The target is a PRD domain protein (TIGR03582 family) from Eubacteriales.

Target sequence, possibly a single domain: MKFLNTLLKNSELDPQIRDEIIQSYQEVKEKLKVSEISMDEDGEFMFSNHILALIKRVKTHSFVEDMEEEDFEQVSKEAFDTAESLVKDLFEKEHIPINKTEVFLVATHIEMAIQKQKEVKDYE

Starting nanobody, numbered sequentially along the chain: QLQLVESGGGLVQAGGSMRLSCAASRNFGIFSMGWHRQAPGKQRELVAKIAFVKINYADSVKGRFTISRDNTKNTVYLQMNSLKVEDTAVYYCAARLLGSPGRYWGQGTQVTVSS

Folding the sequences together gives this model.
Amino acid sequence: MKFLNTLLKNSELDPQIRDEIIQSYQEVKEKLKVSEISMDEDGEFMFSNHILALIKRVKTHSFVEDMEEEDFEQVSKEAFDTAESLVKDLFEKEHIPINKTEVFLVATHIEMAIQKQKEVKDYE
Amino acid sequence: QLQLVESGGGLVQAGGSMRLSCAASRNFGIFSMGWHRQAPGKQRELVAKIAFVKINYADSVKGRFTISRDNTKNTVYLQMNSLKVEDTAVYYCAARLLGSPGRYWGQGTQVTVSS
């Protein structure tokens, strides 16, 4: 439930799908919690805001435009695969194929978290 | 909104060096930064880009240009050495935010290399 109240105040939700959106949000956050990925407070807020926006796009079938293939090289395979695992069920629930560009955009958050974890380790 | 401010352009003789700077208005949420350039009558092209896992250079500048980032100042630099007349262009700073498909652009700075 972290950040959800703040994000809901800043975002209008369709009342008819509000509970589904909240449930999907909680499922993604639980998957993040059991993952190896640790985020600081600012990073997790940005990730959580992105996930809420993504769930809305999935529910309305209204995705971002495709990106160039070379842009995908800017995240590691680890970040991409983690992002996919966090969000694939959102697409499956809507009976639509996983959108590679949407997974990439989530992966940018995961890559930032991975890099910050490396920086913390270097100081220990 | 993210704002990008370039500095450091100007006139330089062929064979010379120049350093461009680009400062971002905030330090959080930036995934990558880089430089593009546009010569008169040509399309804007990538020069150099720096993200966490990769630095990319255009083939035409490899070995001559170096991109770097100062994490404490939200600033990216482009060190341009062994400049050629063909490097004459407006140089634009670009940044991509976490989770965003689009790029943010600065207003550009003119680099003119004279023979």

All structures and binding effects here are computed, not measured, and may be mistaken.

## Variant 1: S32N and L98Y

Q: Would the S32N, L98Y variant be preferred over its parent, the starting nanobody?

A: No, the parent is predicted to bind better. Its Ser32 in CDR1 hydrogen-bonds to target Gln74, and its Leu98 in CDR3 nestles against target Met46, Thr108, His109 and Met112. The variant has no reliable pose, and either larger side chain could be responsible.

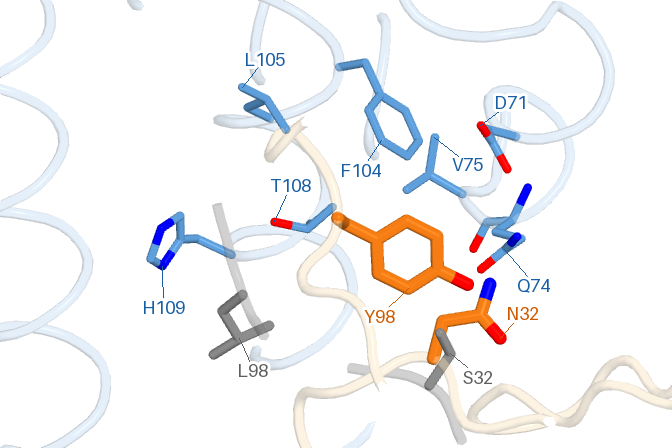
S32N and L98Y overlaid on the parent's pose near target Gln74, Thr108 and His109, with old side chains gray, new ones orange and target residues blue. These views use one predicted model apiece and draw its polar contacts as dashes; the description keeps to bonds found in a majority of the models.

## Variant 2: G29Y

Q: Plainly, does G29Y help or harm binding?

A: It harms predicted binding. Gly29 in CDR1 only grazes target Met46, and with tyrosine the model cannot place the nanobody confidently. The loop may need glycine's small size or flexibility.

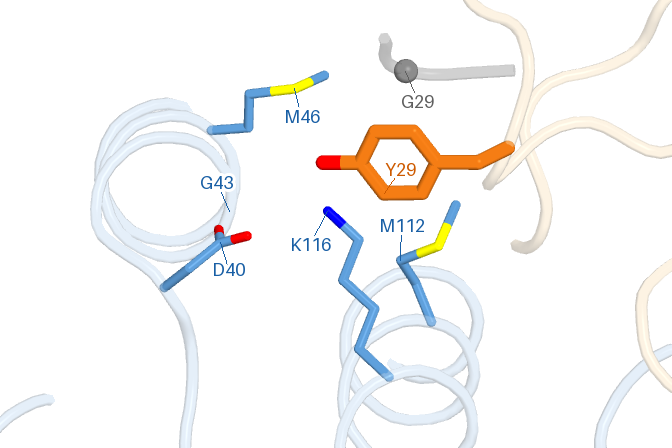
G29Y overlaid on the parent's pose near target Gly43, Met46 and Met112.

## Variant 3: I30D and A51V

Q: Where does the I30D, A51V variant stand relative to the parent?

A: Far behind in predicted binding. The parent's Ile30 in CDR1 brushes target Met112, and its Ala51 in CDR2 rests on target Gln74. No dependable pose emerges, perhaps because of charge beside a greasy surface, crowding by valine, or both.

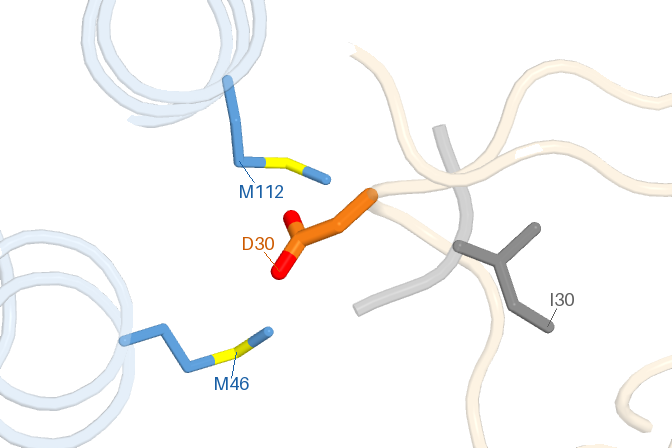
I30D overlaid on the parent's pose near target Met46 and Met112.

## Variant 4: L98F

Q: Which word fits binding with L98F: stronger or weaker?

A: Weaker, the model predicts. Leucine's fit against target Met46, Thr108, His109 and Met112 gives way to an uncertain pose, suggesting that this patch accommodates an aromatic ring poorly.

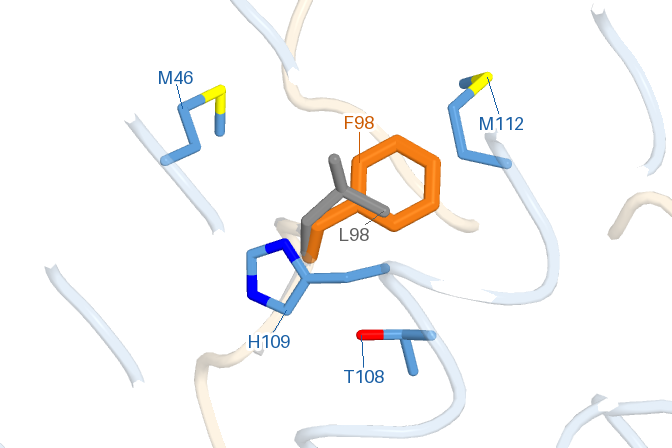
L98F with target Met46, Thr108, His109 and Met112.

## Variant 5: L98I and S100E

Q: If the parent acquires L98I and S100E, which way does binding move?

A: Upward, by prediction, so this becomes the parent. In CDR3, Ile98 keeps leucine's target partners, and Glu100 skims target Leu105 just as serine does. Isoleucine's branching may fit better, but the contacts don't reveal which substitution helps.

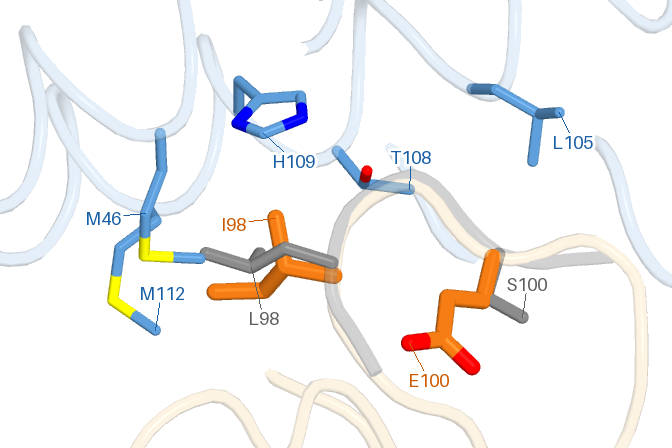
L98I and S100E with target Met46, Leu105, Thr108, His109 and Met112.

## Variant 6: F52L and E100N

Q: Is binding preserved with F52L and E100N?

A: No, predicted binding is reduced. Leu52 in CDR2 retains phenylalanine's contacts with target Glu111, Met112 and Gln115, while binder Asn100 still skims target Leu105. With partners unchanged, the cost could lie in the lost ring or the lost charge.

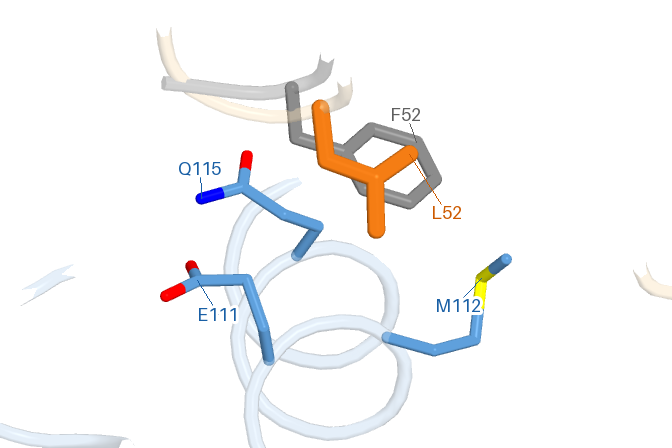
F52L with target Glu111, Met112 and Gln115.

## Variant 7: R96A

Q: Would R96A be preferred over the parent for engaging the target?

A: No, neither is predicted to bind better, and the parent stays. Arg96 in CDR3 forms a salt bridge with target Asp71, whereas alanine makes no lasting contact. The bridge apparently adds little, as is common when water competes for the charges.

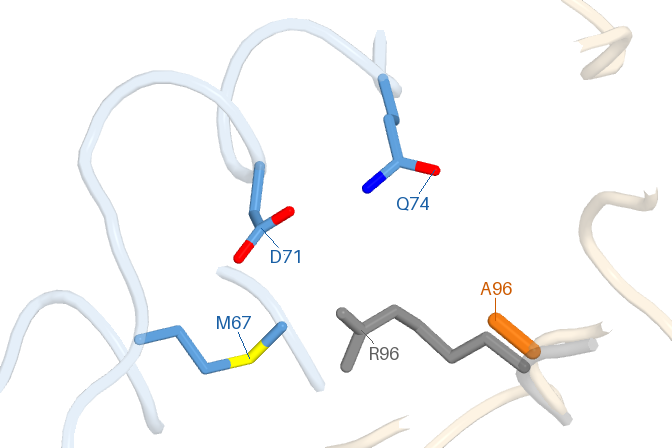
R96A with target Met67, Asp71 and Gln74.

## Variant 8: F31Y and R96N

Q: Do F31Y and R96N together help or harm?

A: Neither, really: predicted binding is level, so the parent stays. In CDR1, Tyr31 keeps phenylalanine's contacts with target Gln74 and Thr108 but trades target Val75 and Glu111 for Phe104. Binder Phe52 gains target Val75 and Thr108, while R96N removes the bridge to target Asp71. Gains and losses may cancel.

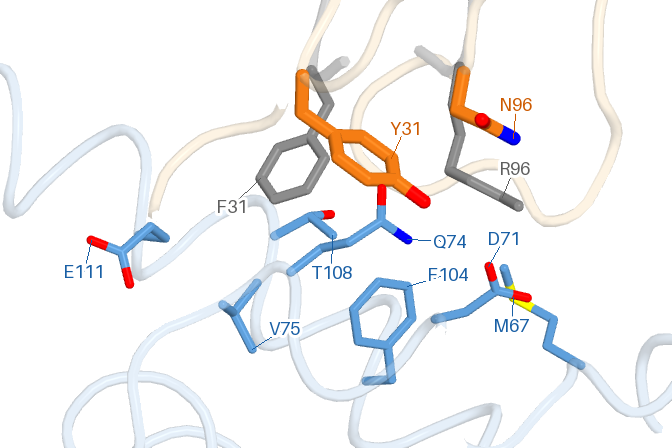
F31Y and R96N with target Asp71, Gln74, Phe104 and Thr108.

## Variant 9: S32D

Q: Where does S32D stand against the parent?

A: Behind it in predicted binding. Serine's hydrogen bond to target Gln74 disappears, and aspartate finds no stable partner. A charged group probably suits this spot less than a small, neutral hydroxyl.

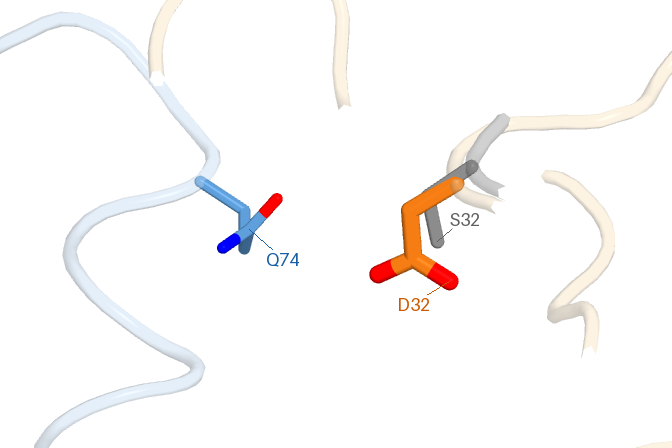
S32D with target Gln74.

## Variant 10: F31Y

Q: Is binding stronger or weaker with F31Y alone?

A: Stronger in the model, and this variant becomes the parent. The ring again exchanges target Val75 and Glu111 for Phe104, and binder Phe52 gains target Thr108. Tyrosine's hydroxyl may favor a better arrangement of both rings. This suggests that R96N offsets the benefit in variant 8, although the neutral R96A result argues against blaming the lost bridge alone.

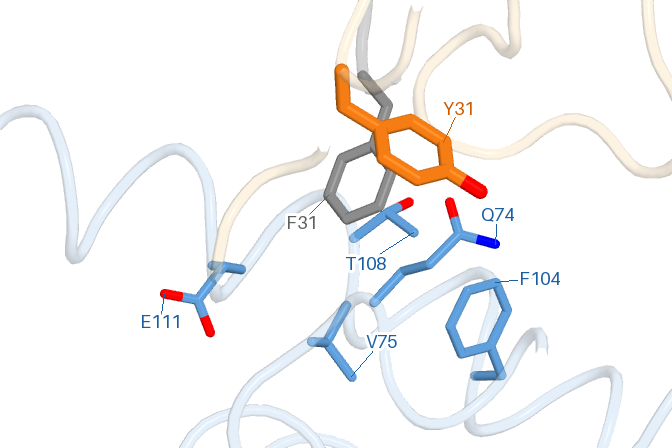
F31Y with target Gln74, Val75, Phe104, Thr108 and Glu111.

## Variant 11: F52D

Q: If the parent takes on F52D, where does binding go?

A: Downward, the model predicts. The parent's Phe52 spans target Val75, Thr108, Glu111, Met112 and Gln115, and aspartate keeps only the last. Binder Tyr31 picks up target Glu111, Met112 and a hydrogen bond to the target's Gln74 backbone, apparently too little to replace the ring.

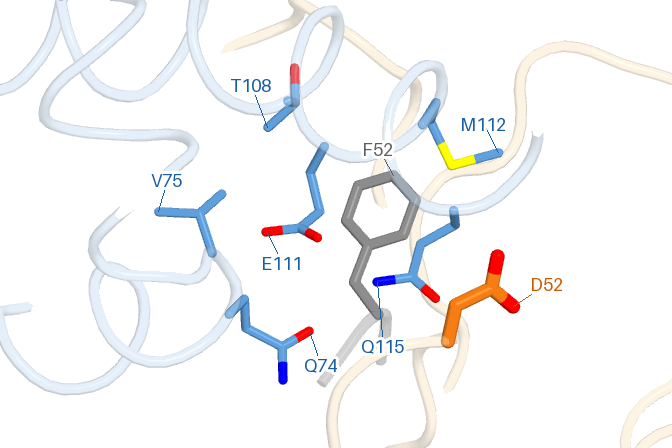
F52D with target Val75, Thr108, Glu111, Met112 and Gln115.

## Variant 12: F52Y

Q: Does F52Y preserve binding?

A: No, it is predicted to fall. Of phenylalanine's partners, tyrosine keeps only target Met112 and Gln115. Binder Tyr31 gains target Val75, Glu111 and a hydrogen bond to the target's Gln74 backbone, but binder Ser32 loses its bond to that glutamine. The added hydroxyl may keep the ring from settling in.

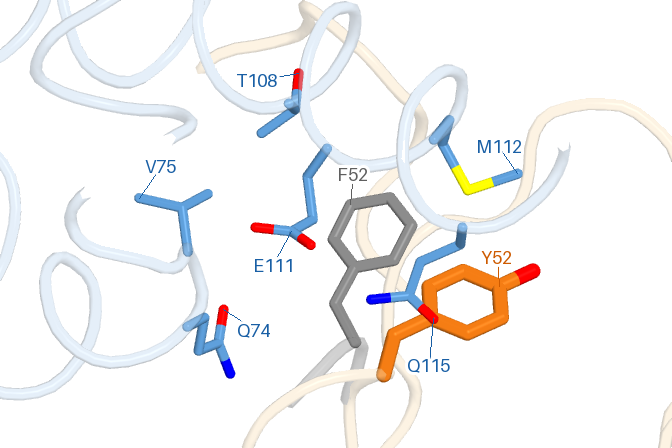
F52Y with target Gln74, Val75, Glu111, Met112 and Gln115.

## Variant 13: F52N

Q: Would F52N be preferred over the parent?

A: No, the parent is predicted to bind far better. Phenylalanine's broad contact around target Met112 gives way to no trustworthy pose. A small polar amide probably cannot replace that packing, though why it fares worse than aspartate is unexplained.

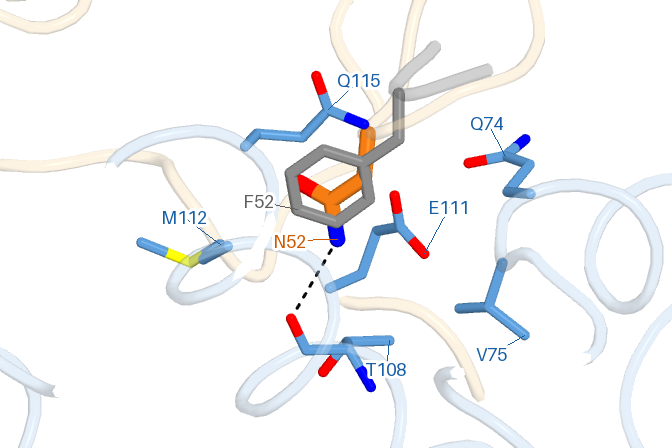
F52N with target Val75, Thr108, Glu111, Met112 and Gln115.

## Variant 14: V53G

Q: Put simply, does V53G help or harm?

A: It helps predicted binding and is carried forward. Val53 in CDR2 lies against target Gln74, Val75 and Ser76, while glycine has no persistent contact. Binder Tyr31 and Ser32 also let go of target Gln74, and binder Lys54 loses its salt bridge to target Glu73. However, the backbone of binder Phe52 gains a hydrogen bond to target Gln115, so glycine may let the loop settle more favorably.

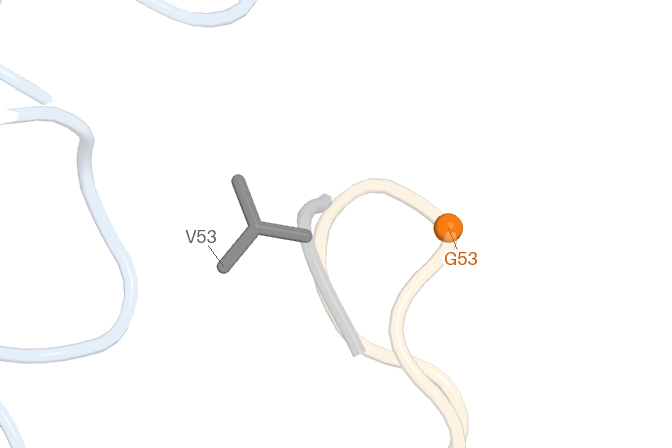
V53G, with the previous binder overlaid on the new pose and no target residue near enough to draw.

## Variant 15: K49T

Q: Where does K49T stand relative to the parent?

A: Far behind, by prediction. Lys49 in CDR2 only grazes target Gln74, whereas threonine packs against it. Binder Ser32 regains its bond to that glutamine, and binder Arg103 forms a salt bridge with target Asp71. Yet binder Phe28 loses target Asp42 and Met46, and binder Tyr31 loses target Thr108. That aromatic packing seems to outweigh the polar gains.

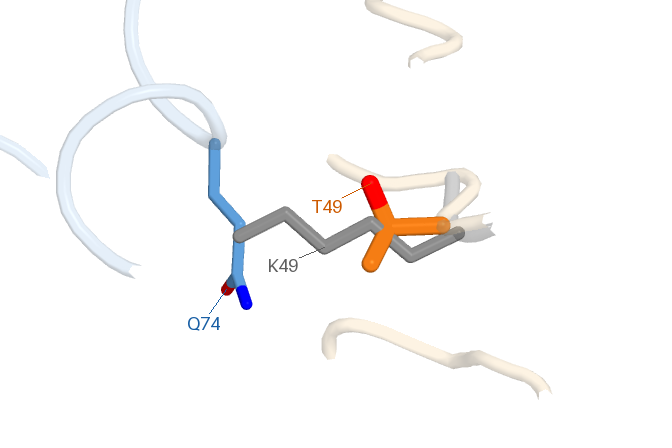
K49T near target Gln74, with the previous binder overlaid on the new pose.

## Variant 16: G99S

Q: Stronger or weaker: which describes binding with G99S?

A: Much weaker, the model predicts. Gly99 in CDR3 hydrogen-bonds through its backbone to target Thr108. Serine instead bonds to target His50 and His109, while binder Phe52 loses both its packing and its backbone bond with target Gln115. Even a small side chain here may displace the nanobody.

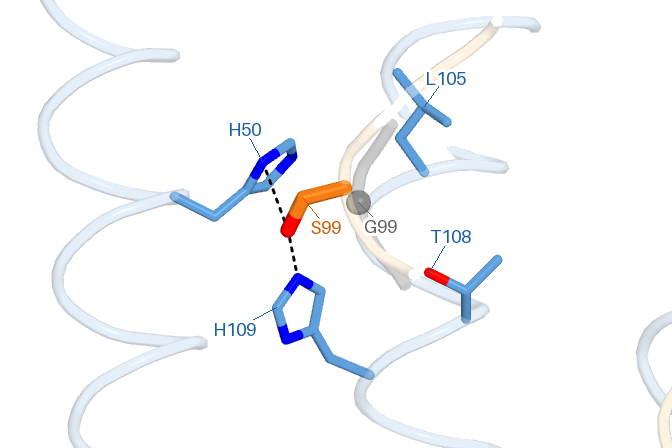
G99S with target His50, Leu105, Thr108 and His109.

## What this target wants

The best design is variant 14, which carries F31Y, V53G, L98I and S100E and is predicted to bind far better than the start, with a confidently modelled interface.

Its sequence: QLQLVESGGGLVQAGGSMRLSCAASRNFGIYSMGWHRQAPGKQRELVAKIAFGKINYADSVKGRFTISRDNTKNTVYLQMNSLKVEDTAVYYCAARLIGEPGRYWGQGTQVTVSS

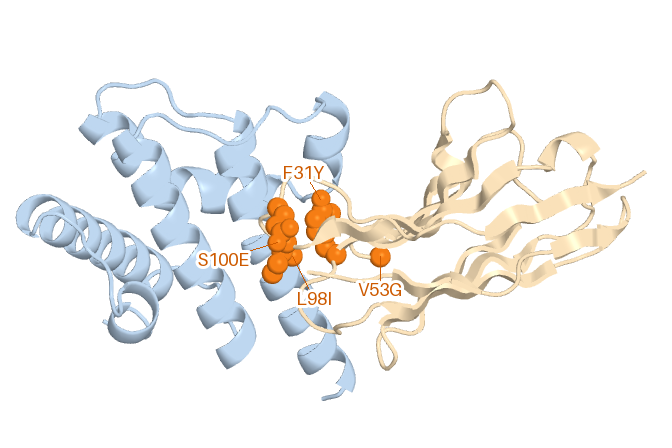
The final complex, with the target pale blue, the binder pale orange and side chains that differ from the start as orange spheres.

The predictions favor close packing on the target's helical surface around Thr108 and Met112. On the binder, that means tyrosine at 31, phenylalanine at 52 and a branched aliphatic side chain such as isoleucine at 98. Binder Phe28, Ala51 and Pro101 extend the footprint to target Met46, Gln74 and Leu105 respectively, though none is varied alone.

The predictions also favor glycine at binder positions 29, 53 and 99, with backbone hydrogen bonds from binder Gly99 to target Thr108 and from binder Phe52 to target Gln115. Salt bridges appear less decisive, although Lys49 and Arg96 are worth keeping in the binder.

The binder changes to avoid are an aromatic ring at 29 or 98, aspartate at 32, threonine at 49, a polar replacement at 52 and serine at 99. New polar contacts are not expected to pay off when they cost the central packing.